The target is a beta/gamma crystallin family protein from Nostoc.

Target sequence: MLNTKEYLNQLDTNLAVKKVDDEVAATYSGGRVYHTANPLDGDIILYTNPGFTGKALGIKATVVGQGDSNIGFTRGKLNGFNDKISSFIIKRGKWALYKAYKYGEFVTTYSSSQARLPSSIDNQLTSIKRVG

Starting nanobody, numbered sequentially along the chain: QVQLVESVGGLVQPGDSLRLSCAASGPNFDDYVYAWFRQVPGKEREFVSHINVFRLAYYADSVEGRFTISRDSAKRTVYLQMNTLAPEDTAAYYCAAVLFLRLRGVGPSDFDSWGQGTLVTVSS

Predicted structure:
Amino acid sequence: MLNTKEYLNQLDTNLAVKKVDDEVAATYSGGRVYHTANPLDGDIILYTNPGFTGKALGIKATVVGQGDSNIGFTRGKLNGFNDKISSFIIKRGKWALYKAYKYGEFVTTYSSSQARLPSSIDNQLTSIKRVG
Amino acid sequence: QVQLVESVGGLVQPGDSLRLSCAASGPNFDDYVYAWFRQVPGKEREFVSHINVFRLAYYADSVEGRFTISRDSAKRTVYLQMNTLAPEDTAAYYCAAVLFLRLRGVGPSDFDSWGQGTLVTVSS
Repeated sequence: MLNTKEYLNQLDTNLAVKKVDDEVAATYSGGRVYHTANPLDGDIILYTNPGFTGKALGIKATVVGQGDSNIGFTRGKLNGFNDKISSFIIKRGKWALYKAYKYGEFVTTYSSSQARLPSSIDNQLTSIKRVG
Repeated sequence: QVQLVESVGGLVQPGDSLRLSCAASGPNFDDYVYAWFRQVPGKEREFVSHINVFRLAYYADSVEGRFTISRDSAKRTVYLQMNTLAPEDTAAYYCAAVLFLRLRGVGPSDFDSWGQGTLVTVSS
């Protein structure tokens, strides 16, 4: 019996095929925040389970000060990541984490990868901003 | 397909340290996540730790702060440094591997390759 999270995990979450297809269709130019086609190309890689496991969402921010006002949408479609994040890998930058969309309910910043999140933000992340 | 061979374990006293190693043979050592699991007789294998291709480690709550996993690409070897051992750490310890792109969780079914296991006994 698979819930939505387990079903998505069966689709190889590190290469989230459906999300990758949507990402390829929506190309940006200029300094932007966007969800990468391959999650491993993100400046931050968000995971739905602790320990850098589960489904992955790669987010790139090319300019400090830019943010993703709602991680739960990729190109106007629900992607299943809102309120689901339990670990992340930071490859570049310093990131402010928020529990509400559009940068509401600031919690803390991180500049290093986190294999677990404290109860104040675990499964509650909704928006993020690159602050360094 | 990677093959894994654990070092010989041991019999130690509470508070002692022991280091296990796991030799990985086969191509593409750097593409794998390596893990340690342990199994107490009569129970299912339980996750101890893993280390990914970025050398980021994750630990079960029961061992965090006491155990350290590491990997050495030149020696194609994974290590588990076990400090402050207690009787509840007595188990057969298994090295496991899965390609990084296939890792989905930390259960035994999430890993494709396994060593034969090695016994660690901490006297009570």

Every structure and every verdict on binding here comes from prediction, not measurement.

Round 1 makes two edits in the nanobody's CDR3, F100L and L103I, and together they are expected to help. L100 rests against target L40, as the phenylalanine did, and I103 takes over the leucine's contact with target T53. Elsewhere, binder R104 gains packing against target G54, while binder E64 loses its salt bridge to target R116. Reshaping two hydrophobic side chains may let the loop sit more snugly, though neither edit can be credited alone. This design becomes the reference, on which further edits are made and judged.

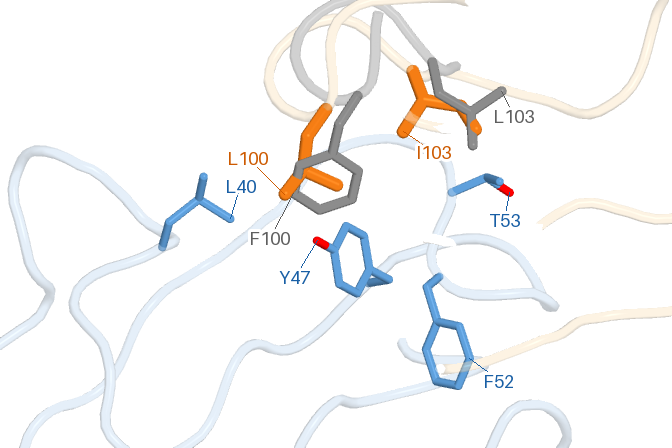
F100L and L103I, with old side chains in gray, new ones in orange, and target L40, Y47, F52 and T53 in blue. The close-ups each come from a single predicted structure, whose polar contacts are dashed; the text counts only contacts that most of the models share.

Round 2 combines Y58F in CDR2 with G105F in CDR3, a pair expected to hurt badly. In the reference, Y58 lies against target P50, G51, A115 and R116, while G105 only grazes target T53 and G54. The variant cannot be placed on the target with confidence, so there are no new contacts to read. The missing hydroxyl, the added ring or both could be responsible.

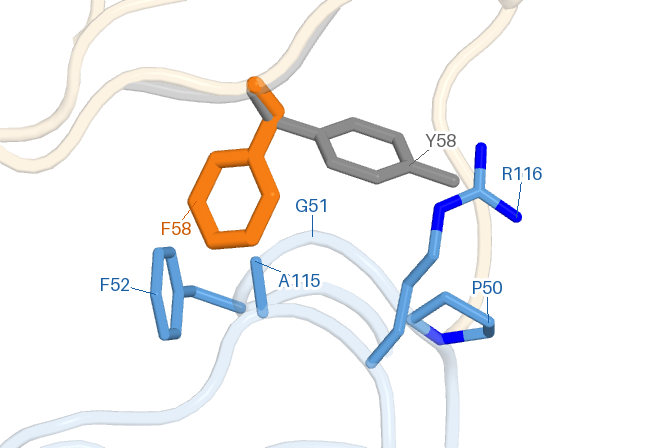
Y58F laid onto the reference pose, beside target P50, G51, F52, A115 and R116.

Round 3 tries F54W and L56I in CDR2, and the expected harm is large. Binder F54 normally leans on target I89 and K91, and binder L56 on target F52, I89 and S113. No reliable pose emerges after the edits. This largely hydrophobic patch may be sensitive to shape, leaving little room for a larger ring or a differently branched side chain.

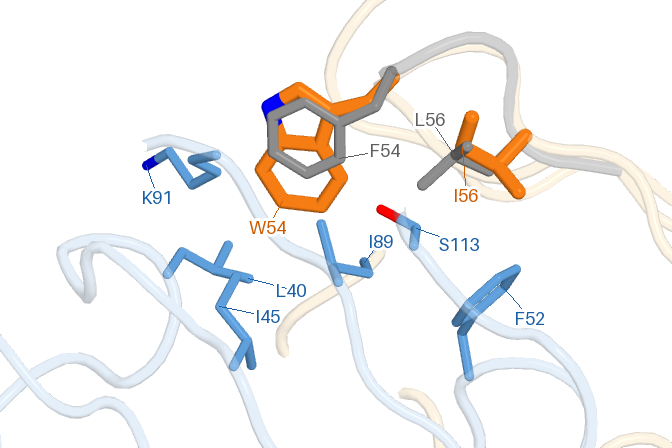
F54W and L56I on the reference pose, near target F52, I89, K91 and S113.

In round 4, Y58F is made alone and is expected to hurt severely. Phenylalanine keeps the ring that meets target P50, G51, A115 and R116, yet the binding mode becomes uncertain. Losing the hydroxyl is enough to unsettle this design, although the contacts show no hydrogen bond that would explain why.

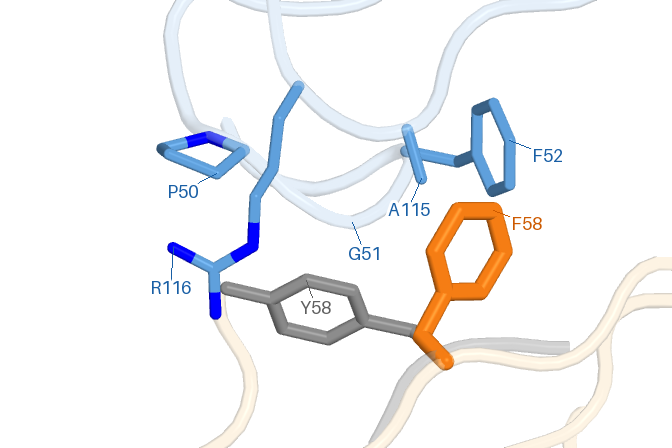
Y58F overlaid on the reference pose, with target P50, G51, F52, A115 and R116.

Round 5 brings G105V, which is predicted to hurt a great deal. The glycine skims target T53 and G54, and with valine the nanobody finds no convincing placement. A branched side chain may crowd this spot, or CDR3 may need backbone angles that glycine adopts most easily.

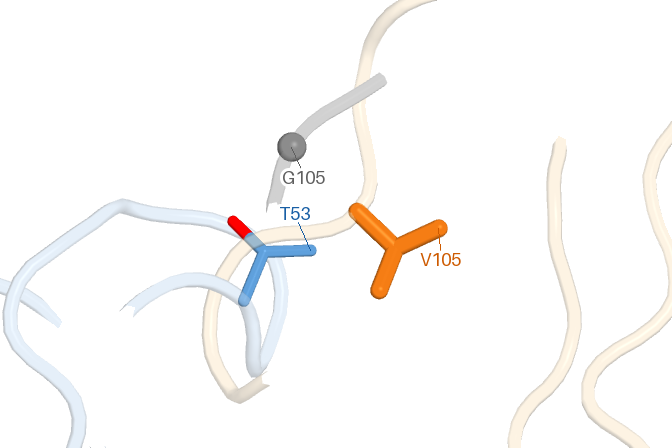
G105V on the reference pose, next to target T53.

Round 6 pairs L56W with I103Y, and substantial harm is expected. Large aromatics replace the leucine against target F52, I89 and S113 and the isoleucine against target T53, leaving no trustworthy pose. Crowding is plausible at either site.

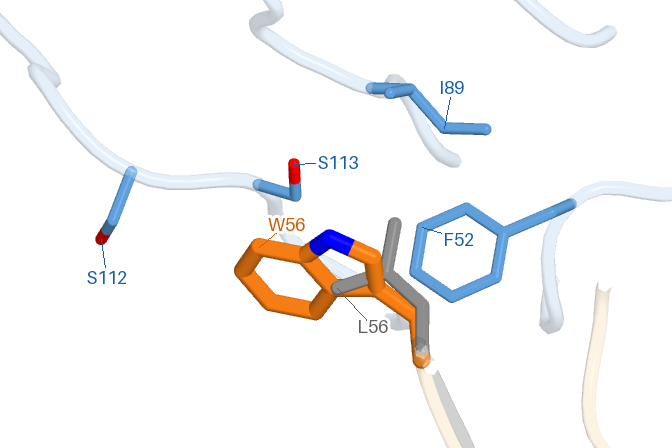
L56W laid onto the reference pose, among target F52, I89, S112 and S113.

N52I and G105L, in round 7, are expected to hurt considerably. Both original residues make only glancing contact, binder N52 with target F52 and I89, and G105 with target T53 and G54. Hydrophobic side chains might seem able to fill such gaps, but the variant has no dependable pose. Light contact does not necessarily mean spare room.

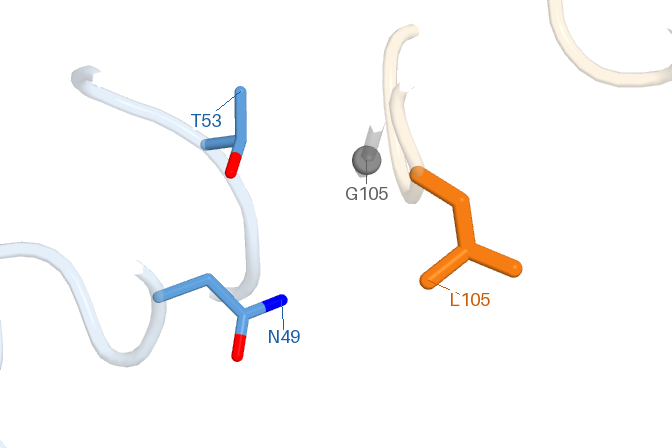
G105L on the reference pose, near target N49 and T53.

Round 8 tests G105A, and this too is expected to hurt sharply. Just a methyl group added near target T53 and G54 leaves the complex unresolved. Taken with the valine result, this suggests that position 105 needs glycine's tiny size or its backbone freedom.

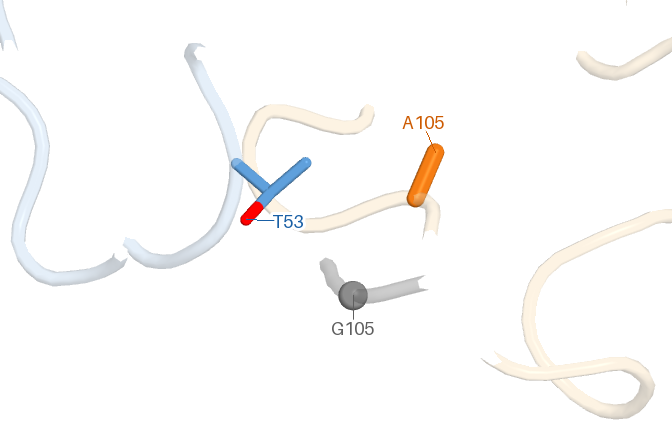
G105A overlaid on the reference pose, beside target T53.

Round 9 introduces I103N and R104S, with heavy harm predicted. In the reference, I103 sits against target T53, while R104 hydrogen-bonds through its backbone to target N49 and the backbone of target G54, and also packs against that glycine. The variant cannot be confidently positioned. Serine could in principle keep the backbone bonds, so lost packing or an altered loop shape may be the cause.

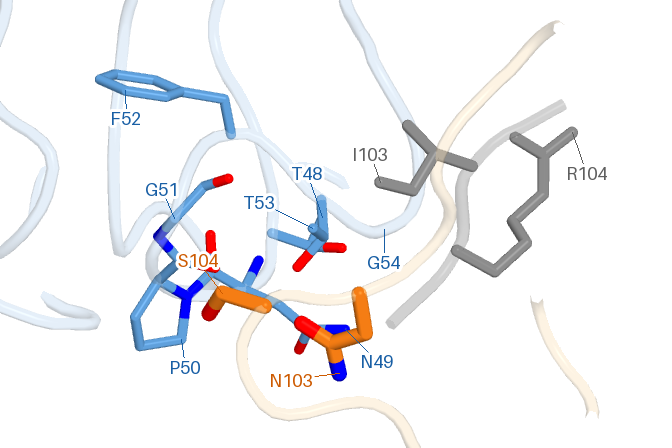
I103N and R104S on the reference pose, along the target stretch from T48 to G54.

Round 10 makes the CDR3 edit F111Y, which is expected to help. Neither residue keeps a steady contact with the target, but the salt bridge from binder E64 to target R116 returns. The added hydroxyl might act indirectly, through the loop's conformation, though the contacts do not establish this. F111Y joins F100L and L103I in the new reference.

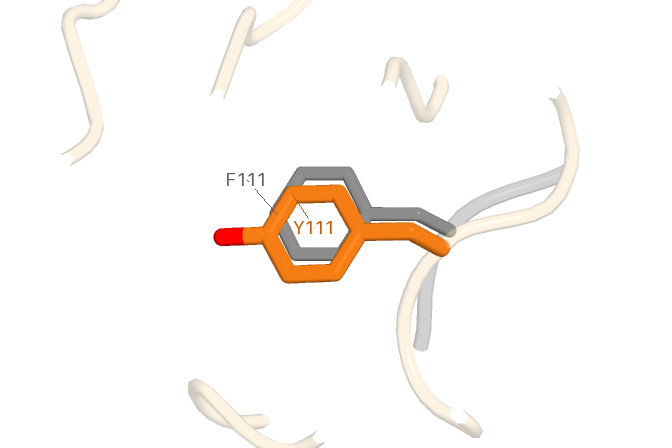
F111Y, with no target residue close enough to be drawn.

In round 11, N52E is expected to hurt greatly. The asparagine brushes target F52 and I89, whereas the glutamate variant has no credible pose. A longer, charged side chain is probably a poor match for these nonpolar neighbors.

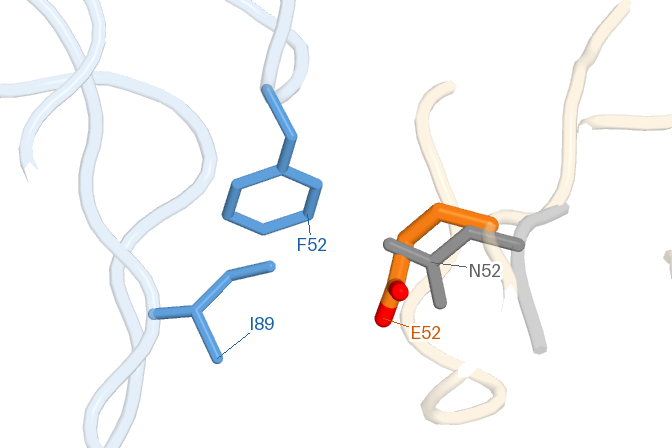
N52E beside target F52 and I89.

Round 12 returns to Y58F, now with Y111 present, and it is expected to make little difference. F58 keeps the tyrosine's contacts with target P50, G51, A115 and R116, although binder E64 loses its salt bridge to target R116. The ring seems sufficient here, unlike in round 4, so an edit's outcome can depend on the design that receives it. The reference keeps Y58.

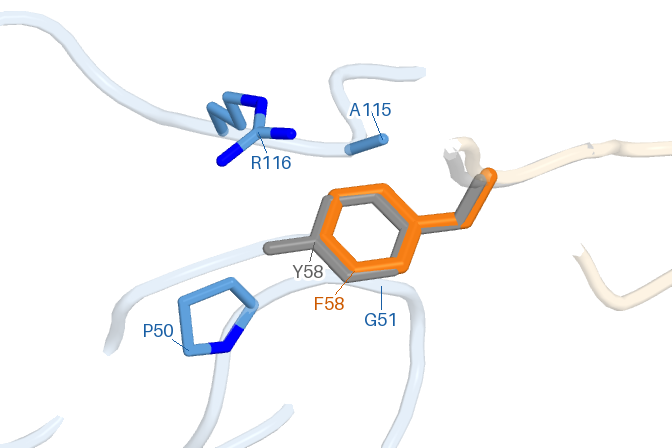
Y58F with target P50, G51, A115 and R116.

Round 13 couples N52I with L101F, and the predicted damage is large. I52 now packs against target F52 and I89, which the asparagine hardly reached, but F101 loses the leucine's steady contact with target L40. That loss may outweigh the gain, or isoleucine may itself be unfavorable, since it also appears in round 7.

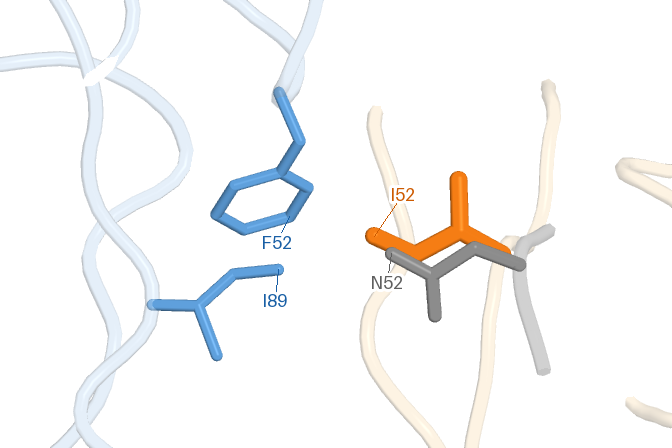
N52I next to target F52 and I89.

Round 14 applies L56W and I103S, which together are expected to hurt badly. The edits add bulk against target F52, I89 and S113 and remove it at target T53, and no reliable pose results. Tryptophan is shared with round 6, which makes it a suspect, but position 103 changes both times.

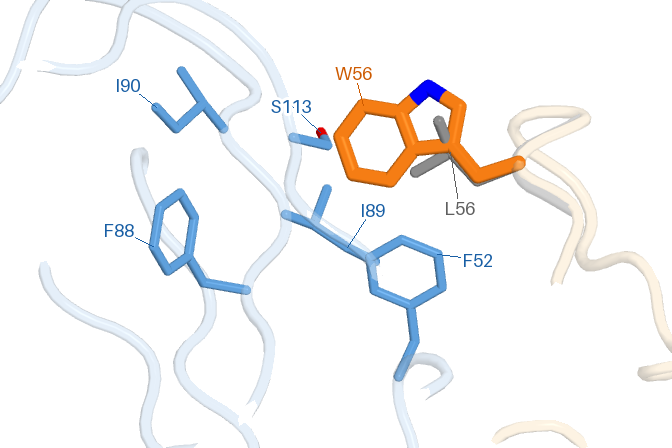
L56W on the reference pose, near target F52, F88, I89, I90 and S113.

For round 15, the edits are L56F and Y58E, and severe harm is expected. A rigid ring replaces the leucine on target F52 and I89, and a carboxylate replaces the ring spanning target P50 and A115. Glutamate could conceivably pair with target R116, but no confident placement supports that. Disrupted packing at either position could explain the result.

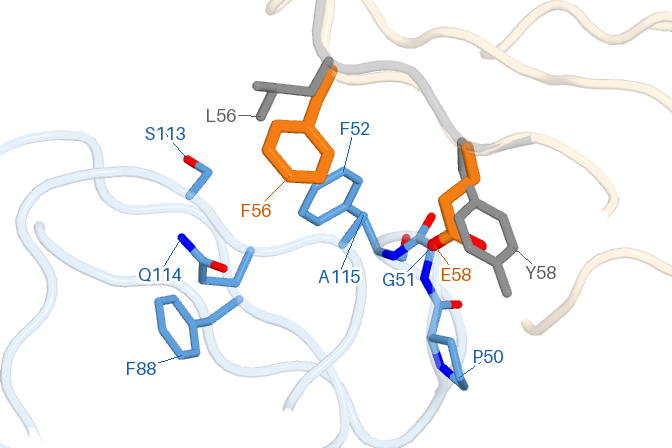
L56F and Y58E laid onto the reference pose, near target P50, G51, F52, S113 and A115.

Y58Q, the sole edit in round 16, is expected to hurt markedly. The tyrosine's packing against target P50, G51, A115 and R116 gives way to an undetermined pose. Since this same reference tolerates phenylalanine, the flat aromatic surface is probably what glutamine lacks.

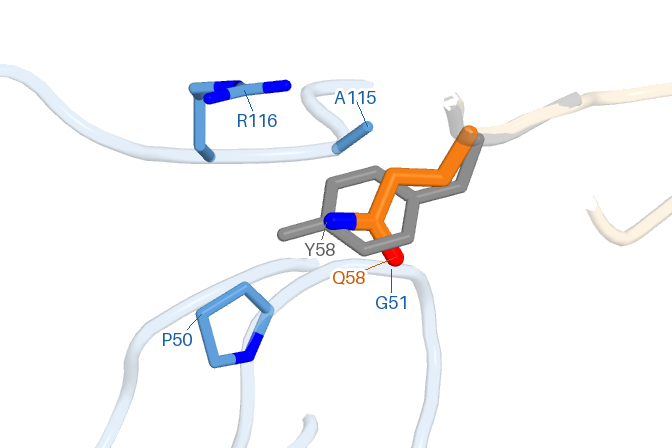
Y58Q on the reference pose, with target P50, G51, A115 and R116.

Round 17 makes F54P and L56G, and they are predicted to hurt a great deal. P54 gives up the contacts with target I89 and K91, and G56 only grazes target F52 and I89. The nanobody shifts: its N52 hydrogen-bonds to target Y47 and the backbone of target F52, and its V53 meets target I89. Meanwhile binder Y58 leaves target P50, and binder Y59 and E64 lose their bonds to target R116. The new contacts apparently cannot make up for those lost.

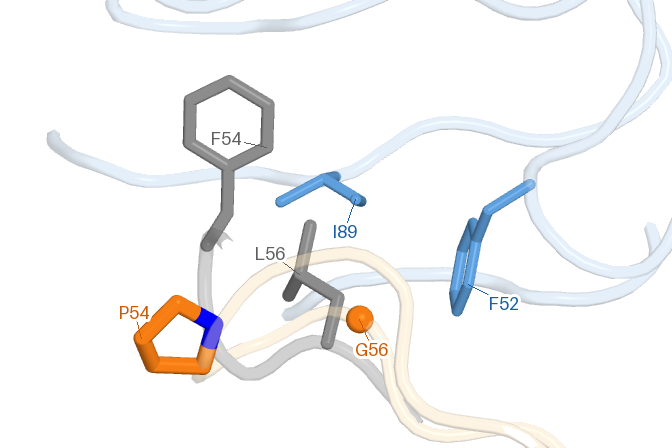
F54P and L56G, with the old binder laid onto the new pose, beside target F52 and I89.

The best design overall is the reference from round 10, carrying F100L, L103I and F111Y. It is predicted to bind better than the starting nanobody, with moderate confidence in the modelled interface.

Final sequence: QVQLVESVGGLVQPGDSLRLSCAASGPNFDDYVYAWFRQVPGKEREFVSHINVFRLAYYADSVEGRFTISRDSAKRTVYLQMNTLAPEDTAAYYCAAVLLLRIRGVGPSDYDSWGQGTLVTVSS

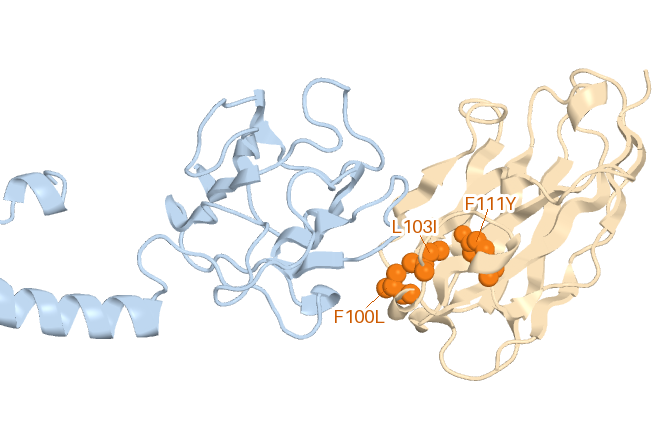
The whole final complex, with the target in pale blue, the binder in pale orange, and L100, I103 and Y111 as orange spheres.

Against this target, the predictions favor close-fitting hydrophobic side chains on a site made mostly of loops. In CDR2, binder F54 and L56 cover the patch around target F52 and the strand residue I89. Position 58 needs an aromatic ring against target P50, G51, A115 and R116, with tyrosine the safer choice. In CDR3, medium aliphatic residues are favored: L100 and L101 on the target's helical L40, and I103 on target T53. Tyrosine is preferred to phenylalanine at 111, despite making no steady contact.

Polar contacts complete the modelled interface. Binder H50 hydrogen-bonds to the backbone of target G51, and the backbone of binder R104 to target N49 and G54. Target R116 is held by the binder's Y59 backbone and its acidic framework residues D61 and E64.

The predictions argue against replacing binder G105, putting glutamate at 52 or removing the ring at 58. They also disfavor reshaping 54 and 56, isoleucine at 52, aromatics at 101 or 103, and small polar residues at 103 and 104, though that evidence comes only from paired edits.